The target is a HicB-like antitoxin domain protein from the Patescibacteria group. Its binding site spans a set of strands, with both charged and aromatic side chains, and a neighbouring hydrophobic helix. The binder is a 113-residue nanobody, numbered sequentially along its chain rather than by an antibody scheme.

Target sequence: MVKQLILTTKIWKEGRWFVAYSPEFEVASQGKTKEEAEKNLKIAINLFLETAKKKGTLLQILKESGFIKEKNDWLMPSIIIFPFEVKV

Starting nanobody: DVQLQASGGGSVQAGGSLRLSCVASQNVEDFVVLGWYRQVPGSQRERVALIIGSRIKYAGSVEGRFTISRDNAKNSIYLQMNNLKPEDSAVYYCRAQGLLPYWGQGTQVTVSS

Predicted complex (target, then binder):
């Protein structure tokens, strides 16, 4: 069975570039569009996880990132997104 | 392959200051995430401060006391630590991430009461 990790992404603009960031792994990438930045982030995450697998550190990295192993599956941390009103 | 060399640790009394340095073997402008982490033996490594693009994030326990910065001309990342407390005692590691993340070897900080 193919295992999937559910990840979150924050994307924002800095000058002419977009930065895409994975809070779970603390990995980021850049691109000239939001789509390019996200694509580059997926590439960076794939390389990060493959390197961790080759080094034998993948399980440690997943635990440190807040994933929980249950019955041979990895469950992501609970993520809650809620509206919050502020006066600015 | 990227190498990071951390330095600047030492022993200080509570209330003192230290400045950590991390020199990279390539331009720090090439990295999207730069940071400092710390670890006490037997515990998980914890985030202290990150530069993500142009944004800076601090752990709540150090905000207002620590300042992360970089000097692109010297290929260096710094952590200025003021008003140090015994609970700041740890091995401090720098980290830089371009395509892959790289870690420095660590520098010990010890804060006495």
């Amino acid at each position: 069975m193919v295992k999937q990790l559910i990840l979150t992404t924050k994307i924002w603009k800095e000058g002419r570039w977009f930065v895409a960031y994975s809070p779970e792994f603390e990995v980021a990438s850049q691109g000239k569009t939001k789509e390019e930045a996200e694509k580059n982030l997926k590439i960076a995450i794939n390389l990060f996880l493959e390197t961790a697998k080759k080094k034998g550190t993948l399980l440690q990295i997943l635990k440190e990132s807040g994933f929980i192993k249950e019955k041979n599956d990895w469950l992501m941390p609970s993520i809650i997104i809620f509206p919050f009103e502020v006066k600015v | 392959d990227v190498q990071l060399q951390a330095s600047g640790g030492g022993s200080v009394q509570a209330g003192g200051s230290l400045r950590l340095s991390c020199v990279a073997s390539q331009n720090v402008e090439d990295f999207v995430v730069l940071g400092w982490y710390r670890q006490v033996p037997g515990s998980q490594r914890e985030r202290v401060a990150l530069i993500i693009g142009s944004r800076i994030k601090y752990a709540g326990s150090v905000e207002g006391r620590f300042t992360i910065s970089r000097d692109n001309a010297k290929n260096s990342i710094y952590l200025q630590m003021n008003n140090l407390k015994p609970e700041d005692s740890a091995v401090y590691y720098c980290r830089a991430q371009g395509l892959l993340p790289y870690w420095g070897q660590g520098t010990q900080v010890t804060v006495s009461s």

Every structure and binding verdict here comes from computation, not from experiment.

At the start, the nanobody's CDR1 lies against the target's Ala28 to Gln30, and CDR2 meets the target's Trp12, Glu14 and Tyr21. CDR3 runs from the target's Phe25 to Ala28 across to its helix, while framework residues Tyr37 and Arg47 engage the target's Glu26. Each mutant is built on and compared with the baseline, the best design so far. All mutations are in the nanobody.

Q: What does Arg95→Lys do in CDR3?

A: The mutant is predicted to bind more weakly. Arg95 hydrogen-bonds to the backbone of the target's Phe25 and Glu26 and rests against Glu26, whereas with lysine the complex cannot be placed reliably. The charge is preserved, so the reach and spread of arginine's hydrogen-bond donors probably matter.

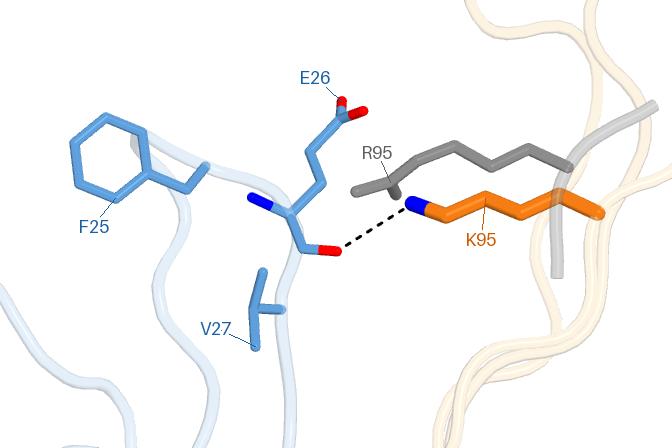
Arg95→Lys near the target's Phe25, Glu26 and Val27, with the old side chain gray, the new one orange and the target's residues blue. Only one of the repeated predictions is pictured each time, with dashes for its possible hydrogen bonds; the discussion ignores those that don't recur across predictions.

Q: How about Gln97→Glu, also in CDR3?

A: It scores far below the baseline. Gln97 lies against the target's Val27 and hydrogen-bonds to the backbone of Ala28; the mutant has no dependable pose. Glutamate has a similar shape, but it lacks the amide donor and brings a charge that is likely costly to bury.

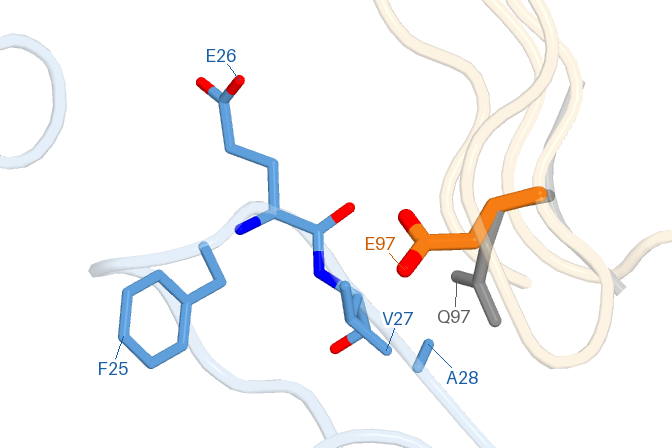
Gln97→Glu, laid onto the earlier design's pose, beside the target's Phe25, Glu26, Val27 and Ala28.

Q: What happens with Val32→Asn in CDR1?

A: This mutant is predicted to bind more tightly and becomes the baseline. Valine only leans on the target's Ala28, Ser29 and Gln30. Asparagine stays against Ala28 and hydrogen-bonds to its backbone and to Gln30, while the nanobody's Val33 gains contact with the target's Tyr21. An amide seems to suit this strand by satisfying polar groups that valine cannot.

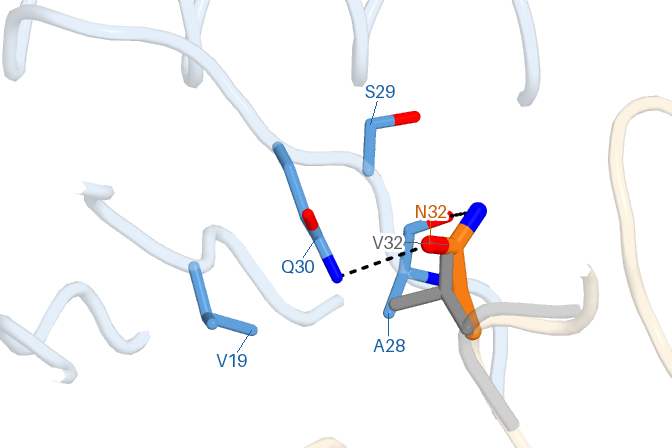
Val32→Asn with the target's Val19, Ala28, Ser29 and Gln30.

Q: Does Arg55→Lys in CDR2 make a difference?

A: It scores level with the baseline and is not adopted. Both side chains lie against the target's Trp12. Either can offer an aromatic ring a long hydrocarbon stem and a positive tip, which may make them interchangeable here.

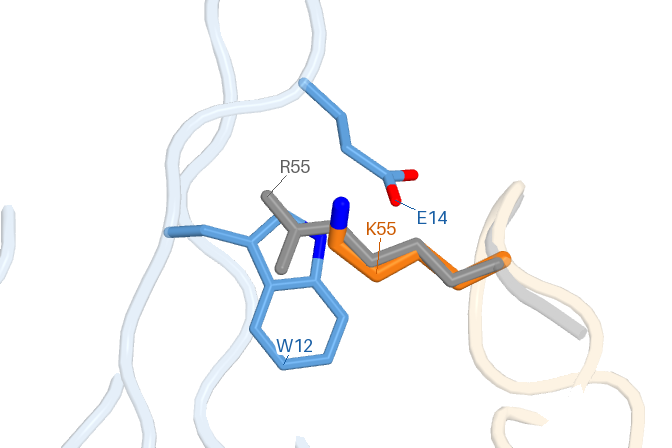
Arg55→Lys beside the target's Trp12 and Glu14.

Q: And Leu50→Met, in the same loop?

A: Predicted binding is essentially unchanged, so Leu50 stays. Leucine touches the target's Glu26, and the more flexible methionine reaches Tyr21 as well. An added contact does not always bring a gain.

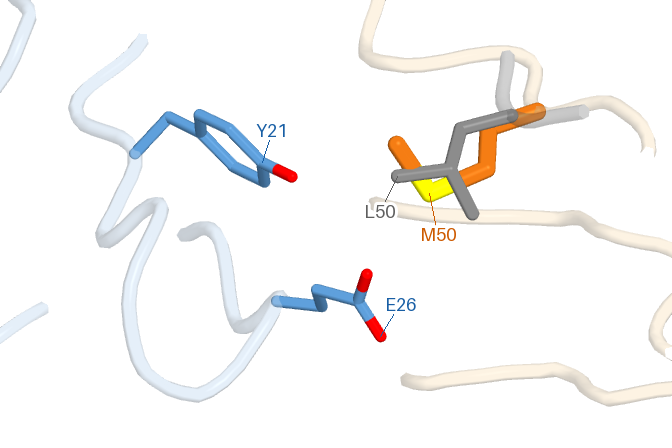
Leu50→Met with the target's Tyr21 and Glu26.

Q: What follows from Gly53→Asp/Leu99→Val, in CDR2 and CDR3?

A: The pair is predicted to bind far more weakly. In the baseline, Gly53 just grazes the target's Glu14 and Leu99 covers the target's Ala44 and Leu47. The mutant's placement is uncertain. Aspartate could repel Glu14, and the shorter valine could fall short of the helix, but the effects cannot be separated.

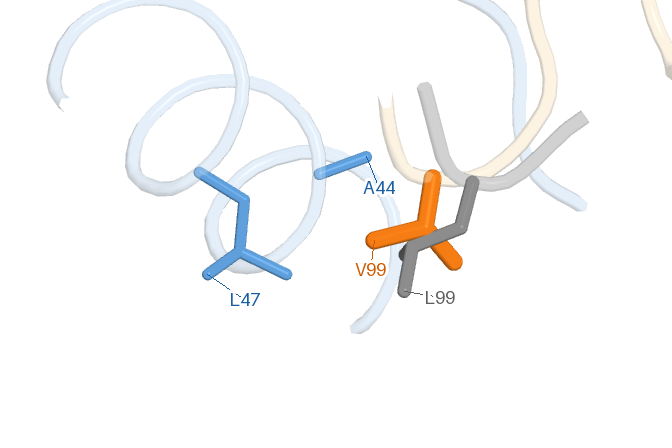
Leu99→Val near the target's Ala44 and Leu47.

Q: How does Ile52→Met fare in CDR2?

A: It scores far below the baseline. Ile52 nestles against the target's Trp12 and Tyr21, and methionine yields no convincing arrangement of the complex. Both are hydrophobic, so isoleucine's compact, branched shape is probably what fits these rings.

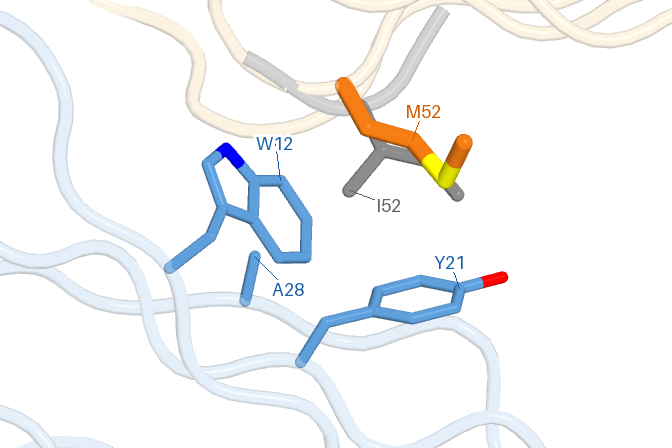
Ile52→Met with the target's Trp12, Tyr21 and Ala28.

Q: What about Gly53→Arg in CDR2?

A: Tighter binding is predicted, and the mutation joins Asn32 in the baseline. Glycine only brushes the target's Glu14, whereas arginine extends over the target's Val19 and Gln30 and hydrogen-bonds to Gln30. It appears to cover surface that was going unused, with no salt bridge to Glu14 seen.

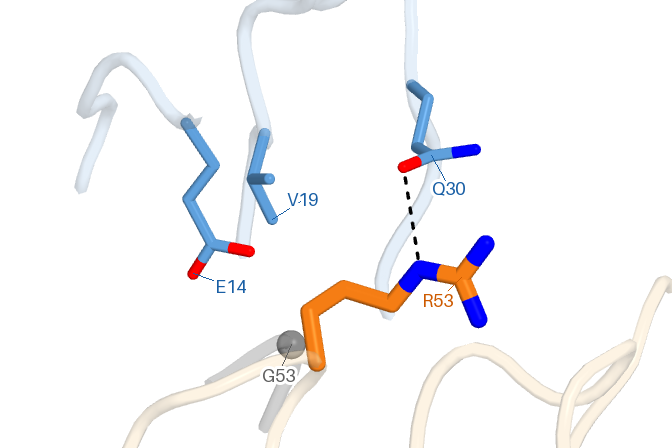
Gly53→Arg among the target's Glu14, Val19 and Gln30.

Q: Where does Leu50→Asp/Leu100→Ile, in CDR2 and CDR3, leave the design?

A: It scores below the baseline. Ile100 touches the target's Leu47 as leucine does. Asp50, however, replaces a neutral contact with a negative charge beside the target's Glu26, and the nanobody's Arg47 loses its salt bridge to that residue. The binder's Val33 also leaves the target's Tyr21. Repulsion is a plausible cause, though neither mutation is tested alone.

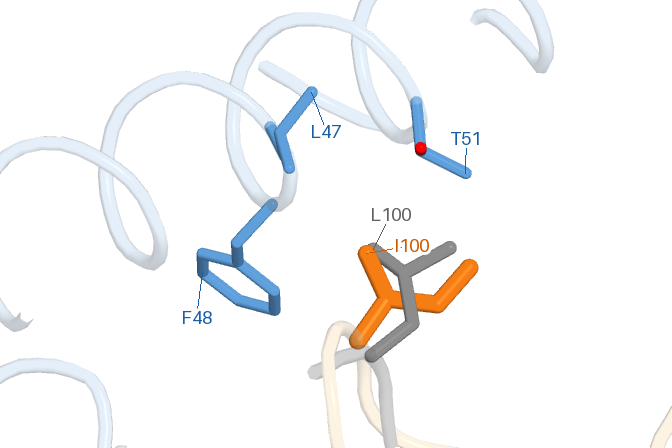
Leu100→Ile beside the target's Leu47, Phe48 and Thr51.

Q: What comes of Arg53→Leu/Ser54→Asn, both in CDR2?

A: The mutant is predicted to bind much more weakly. Leu53 still covers the target's Val19 and Gln30 but cannot make arginine's hydrogen bond. Asn54 keeps serine's backbone and side-chain hydrogen bonding to the target's Glu14 and also presses against it. The binder's Val33 loses the target's Tyr21. These modest changes do not readily explain so large a drop.

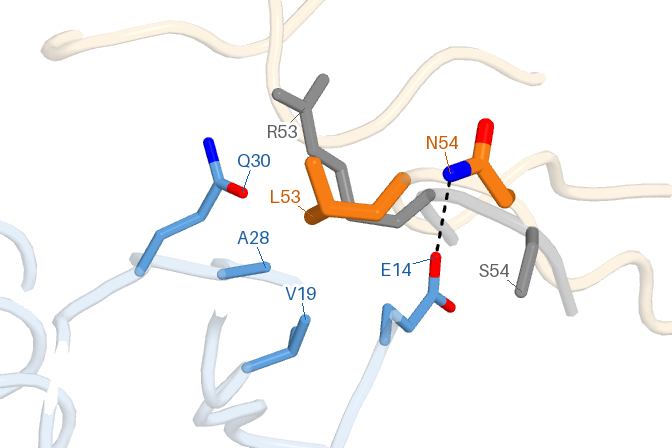
Arg53→Leu/Ser54→Asn with the target's Glu14, Val19, Ala28 and Gln30.

Q: What is the effect of Arg55→Trp/Pro101→Trp, in CDR2 and CDR3?

A: Weaker binding is predicted. Trp55 spreads beyond the target's Trp12 to Lys10 and Tyr21, and Trp101 meets the target's Phe48 as proline does. The nanobody's Lys57 is no longer near the like-charged target Lys10, but Val33 loses the target's Tyr21 and Leu99 loses its Ala44. The bulky rings may shift the binder enough to loosen its fit elsewhere.

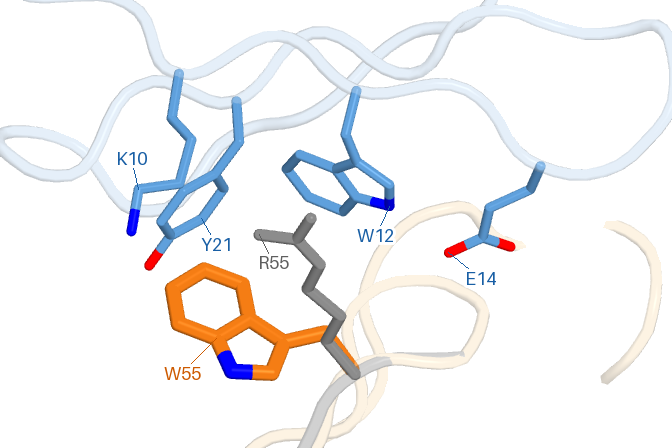
Arg55→Trp with the target's Lys10, Trp12, Glu14 and Tyr21.

Q: How does Asn32→Ser/Leu50→Arg, in CDR1 and CDR2, compare?

A: It scores far below the baseline, and no trustworthy pose emerges. In the baseline, Asn32 rests on the target's Ala28 and bonds to its backbone, and Leu50 touches the target's Glu26. Serine may be too short for that bond, or arginine may crowd a glutamate already attended by the nanobody's Arg47 and Arg95.

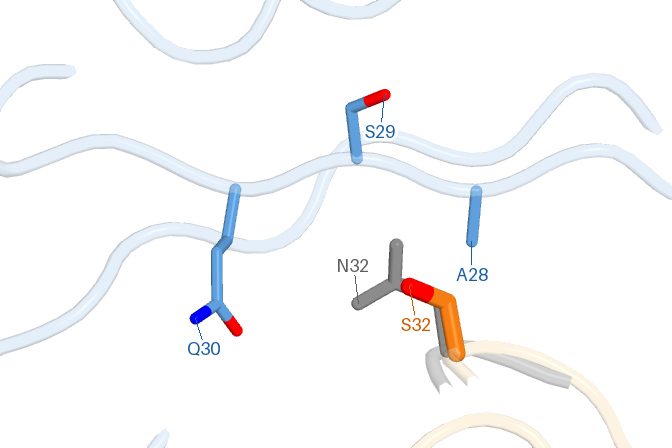
Asn32→Ser beside the target's Ala28, Ser29 and Gln30.

Q: What do Ile52→Tyr/Ser54→Asn do together in CDR2?

A: They are predicted to make the design bind far more weakly. The baseline has Ile52 against the target's Trp12 and Tyr21 and Ser54 bonded to its Glu14, but the mutant settles into no reliable position. Tyrosine may be too large for isoleucine's space. Asn54 also appears in an earlier steep drop, so either could be responsible.

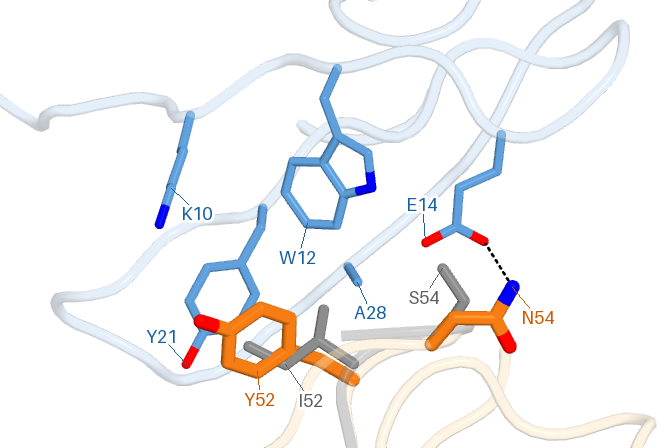
Ile52→Tyr/Ser54→Asn with the target's Lys10, Trp12, Glu14, Tyr21 and Ala28.

Q: And Arg53→Ala/Pro101→Val, in CDR2 and CDR3?

A: This mutant scores about even with the baseline, which stays in place. Ala53 keeps the target's Val19 but gives up Gln30, and Val101 takes over proline's contact with the target's Phe48. The nanobody's Asn32 picks up a hydrogen bond to Gln30, its Gln97 gains packing with the target's Ala28, and its Leu99 loses the target's Ala44. Gains and losses may cancel; arginine's bond to Gln30 appears dispensable in this setting.

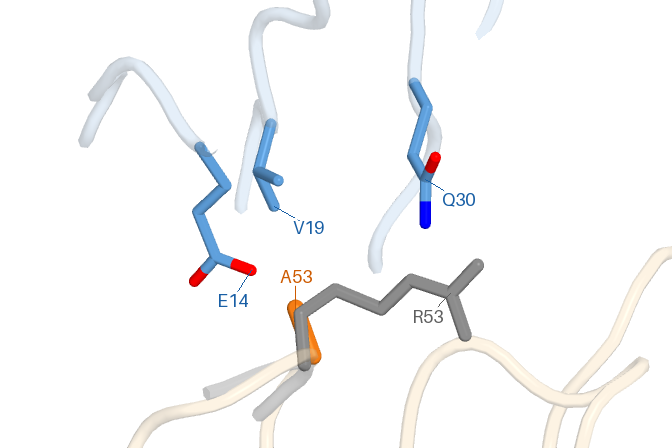
Arg53→Ala near the target's Glu14, Val19 and Gln30.

Q: What results from Ser54→Gly/Arg55→Pro in CDR2?

A: The mutant scores below the baseline. Pro55 still touches the target's Trp12, but Gly54 scarcely reaches the Glu14 that serine hydrogen-bonds to. The nanobody's Arg53 also slips off the target's Gln30. Losing the hydroxyl may matter, and so may reshaping the loop with a flexible glycine beside a rigid proline.

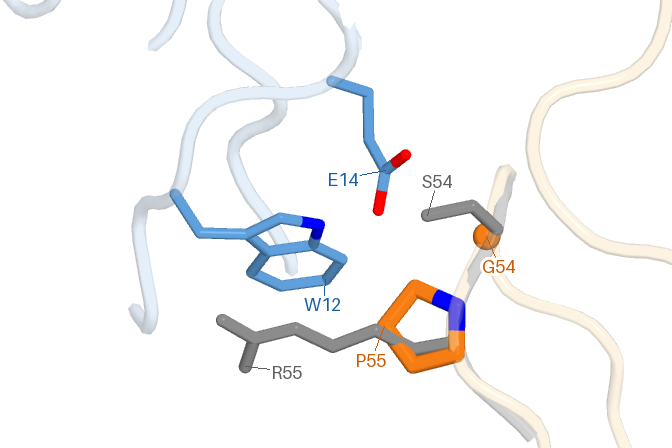
Ser54→Gly/Arg55→Pro beside the target's Trp12 and Glu14.

Q: What does the same loop make of Ile52→Tyr/Arg53→His?

A: Far weaker binding is predicted. Without a dependable pose, neither isoleucine's contact with the target's Trp12 and Tyr21 nor arginine's with its Val19 and Gln30 has a clear replacement. Every mutant lacking Ile52 has dropped sharply, which suggests a strict shape requirement, although His53 may contribute.

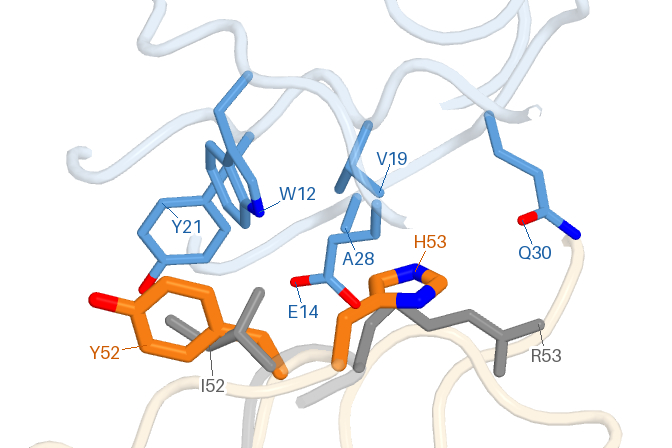
Ile52→Tyr/Arg53→His with the target's Trp12, Glu14, Val19, Tyr21, Ala28 and Gln30.

Q: What happens with Gly98→Ile/Pro101→Val in CDR3?

A: The mutant is predicted to bind more tightly, and both mutations enter the baseline. Ile98, like glycine, only skims the target's Ala28. Val101 meets the target's Phe48 as proline does, and the nanobody's Val33 loses the target's Tyr21. The contacts do not explain the gain. The loop's conformational preferences may change, but neither mutation can be credited alone.

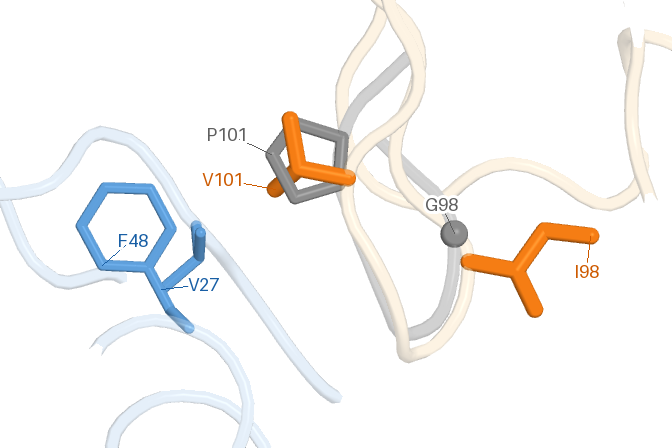
Gly98→Ile/Pro101→Val with the target's Val27 and Phe48.

Q: Does Val28→Ile in CDR1 change anything?

A: It scores on a par with the baseline and is set aside. Neither side chain keeps a steady hold on the target, so the extra carbon presumably has nothing to engage.

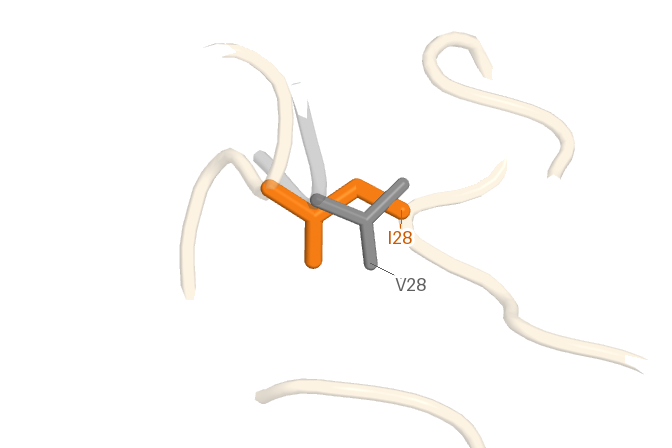
Val28→Ile, with no target residue close enough to be drawn.

Q: How about Glu29→Asp, also in CDR1?

A: Predicted binding stays about the same, and Glu29 is retained. Neither acid makes lasting contact with the target, so shortening the side chain while keeping its charge probably leaves the interface undisturbed.

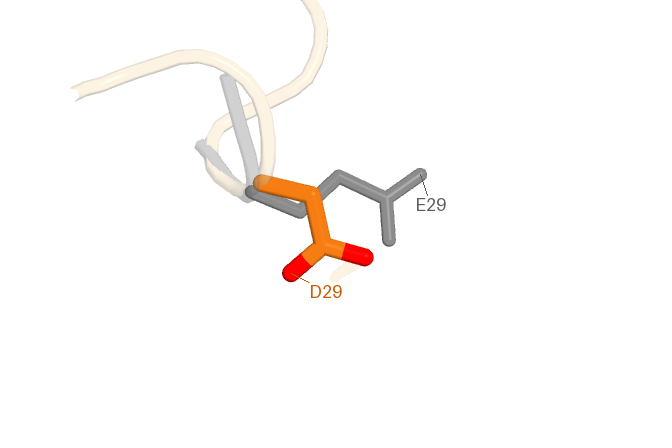
Glu29→Asp, with no target residue near enough to be shown.

The best design overall carries Val32→Asn/Gly53→Arg/Gly98→Ile/Pro101→Val. It is predicted to bind far more tightly than the starting nanobody, with moderate confidence in the modelled interface.

Final nanobody: DVQLQASGGGSVQAGGSLRLSCVASQNVEDFNVLGWYRQVPGSQRERVALIIRSRIKYAGSVEGRFTISRDNAKNSIYLQMNNLKPEDSAVYYCRAQILLVYWGQGTQVTVSS

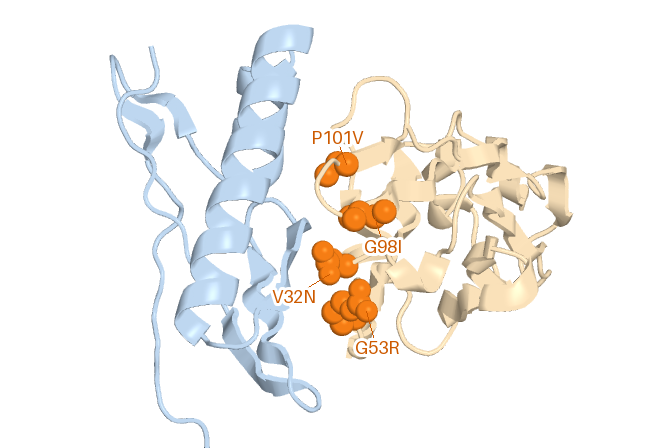
The whole final complex, with the target pale blue, the binder pale orange and the side chains that differ from the start as orange spheres.

What, then, does this target want from a binder? Along its strand from Phe25 to Ala28, the predictions favor side chains that hydrogen-bond to the backbone: the nanobody's Arg95, Gln97 and Asn32. The target's Glu26 is also held by the binder's Tyr37 and Arg47, with a neutral leucine or methionine alongside at position 50.

Against the target's Trp12 and Tyr21, the predictions favor a branched isoleucine at binder position 52, while arginine or lysine serves at 55. Ser54 supplies hydrogen bonding to the target's Glu14. At binder position 53, arginine is preferred to glycine and still covers the target's Val19 and Gln30 in the final model, though without its earlier hydrogen bond. The target's helix takes aliphatic side chains, with the binder's Leu99, Leu100 and Val101 over Ala44, Leu47 and Phe48; Val101 is favored in combination with Ile98.

The predictions argue against even look-alike replacements at binder positions 52, 95 and 97. More tentatively, since the evidence comes from paired mutations, they disfavor acids near the target's Glu14 and Glu26, arginine at binder position 50, replacing Ser54, and tryptophans at 55 and 101 together. Conservative changes at binder positions 28 and 29, away from the interface, offer no predicted gain.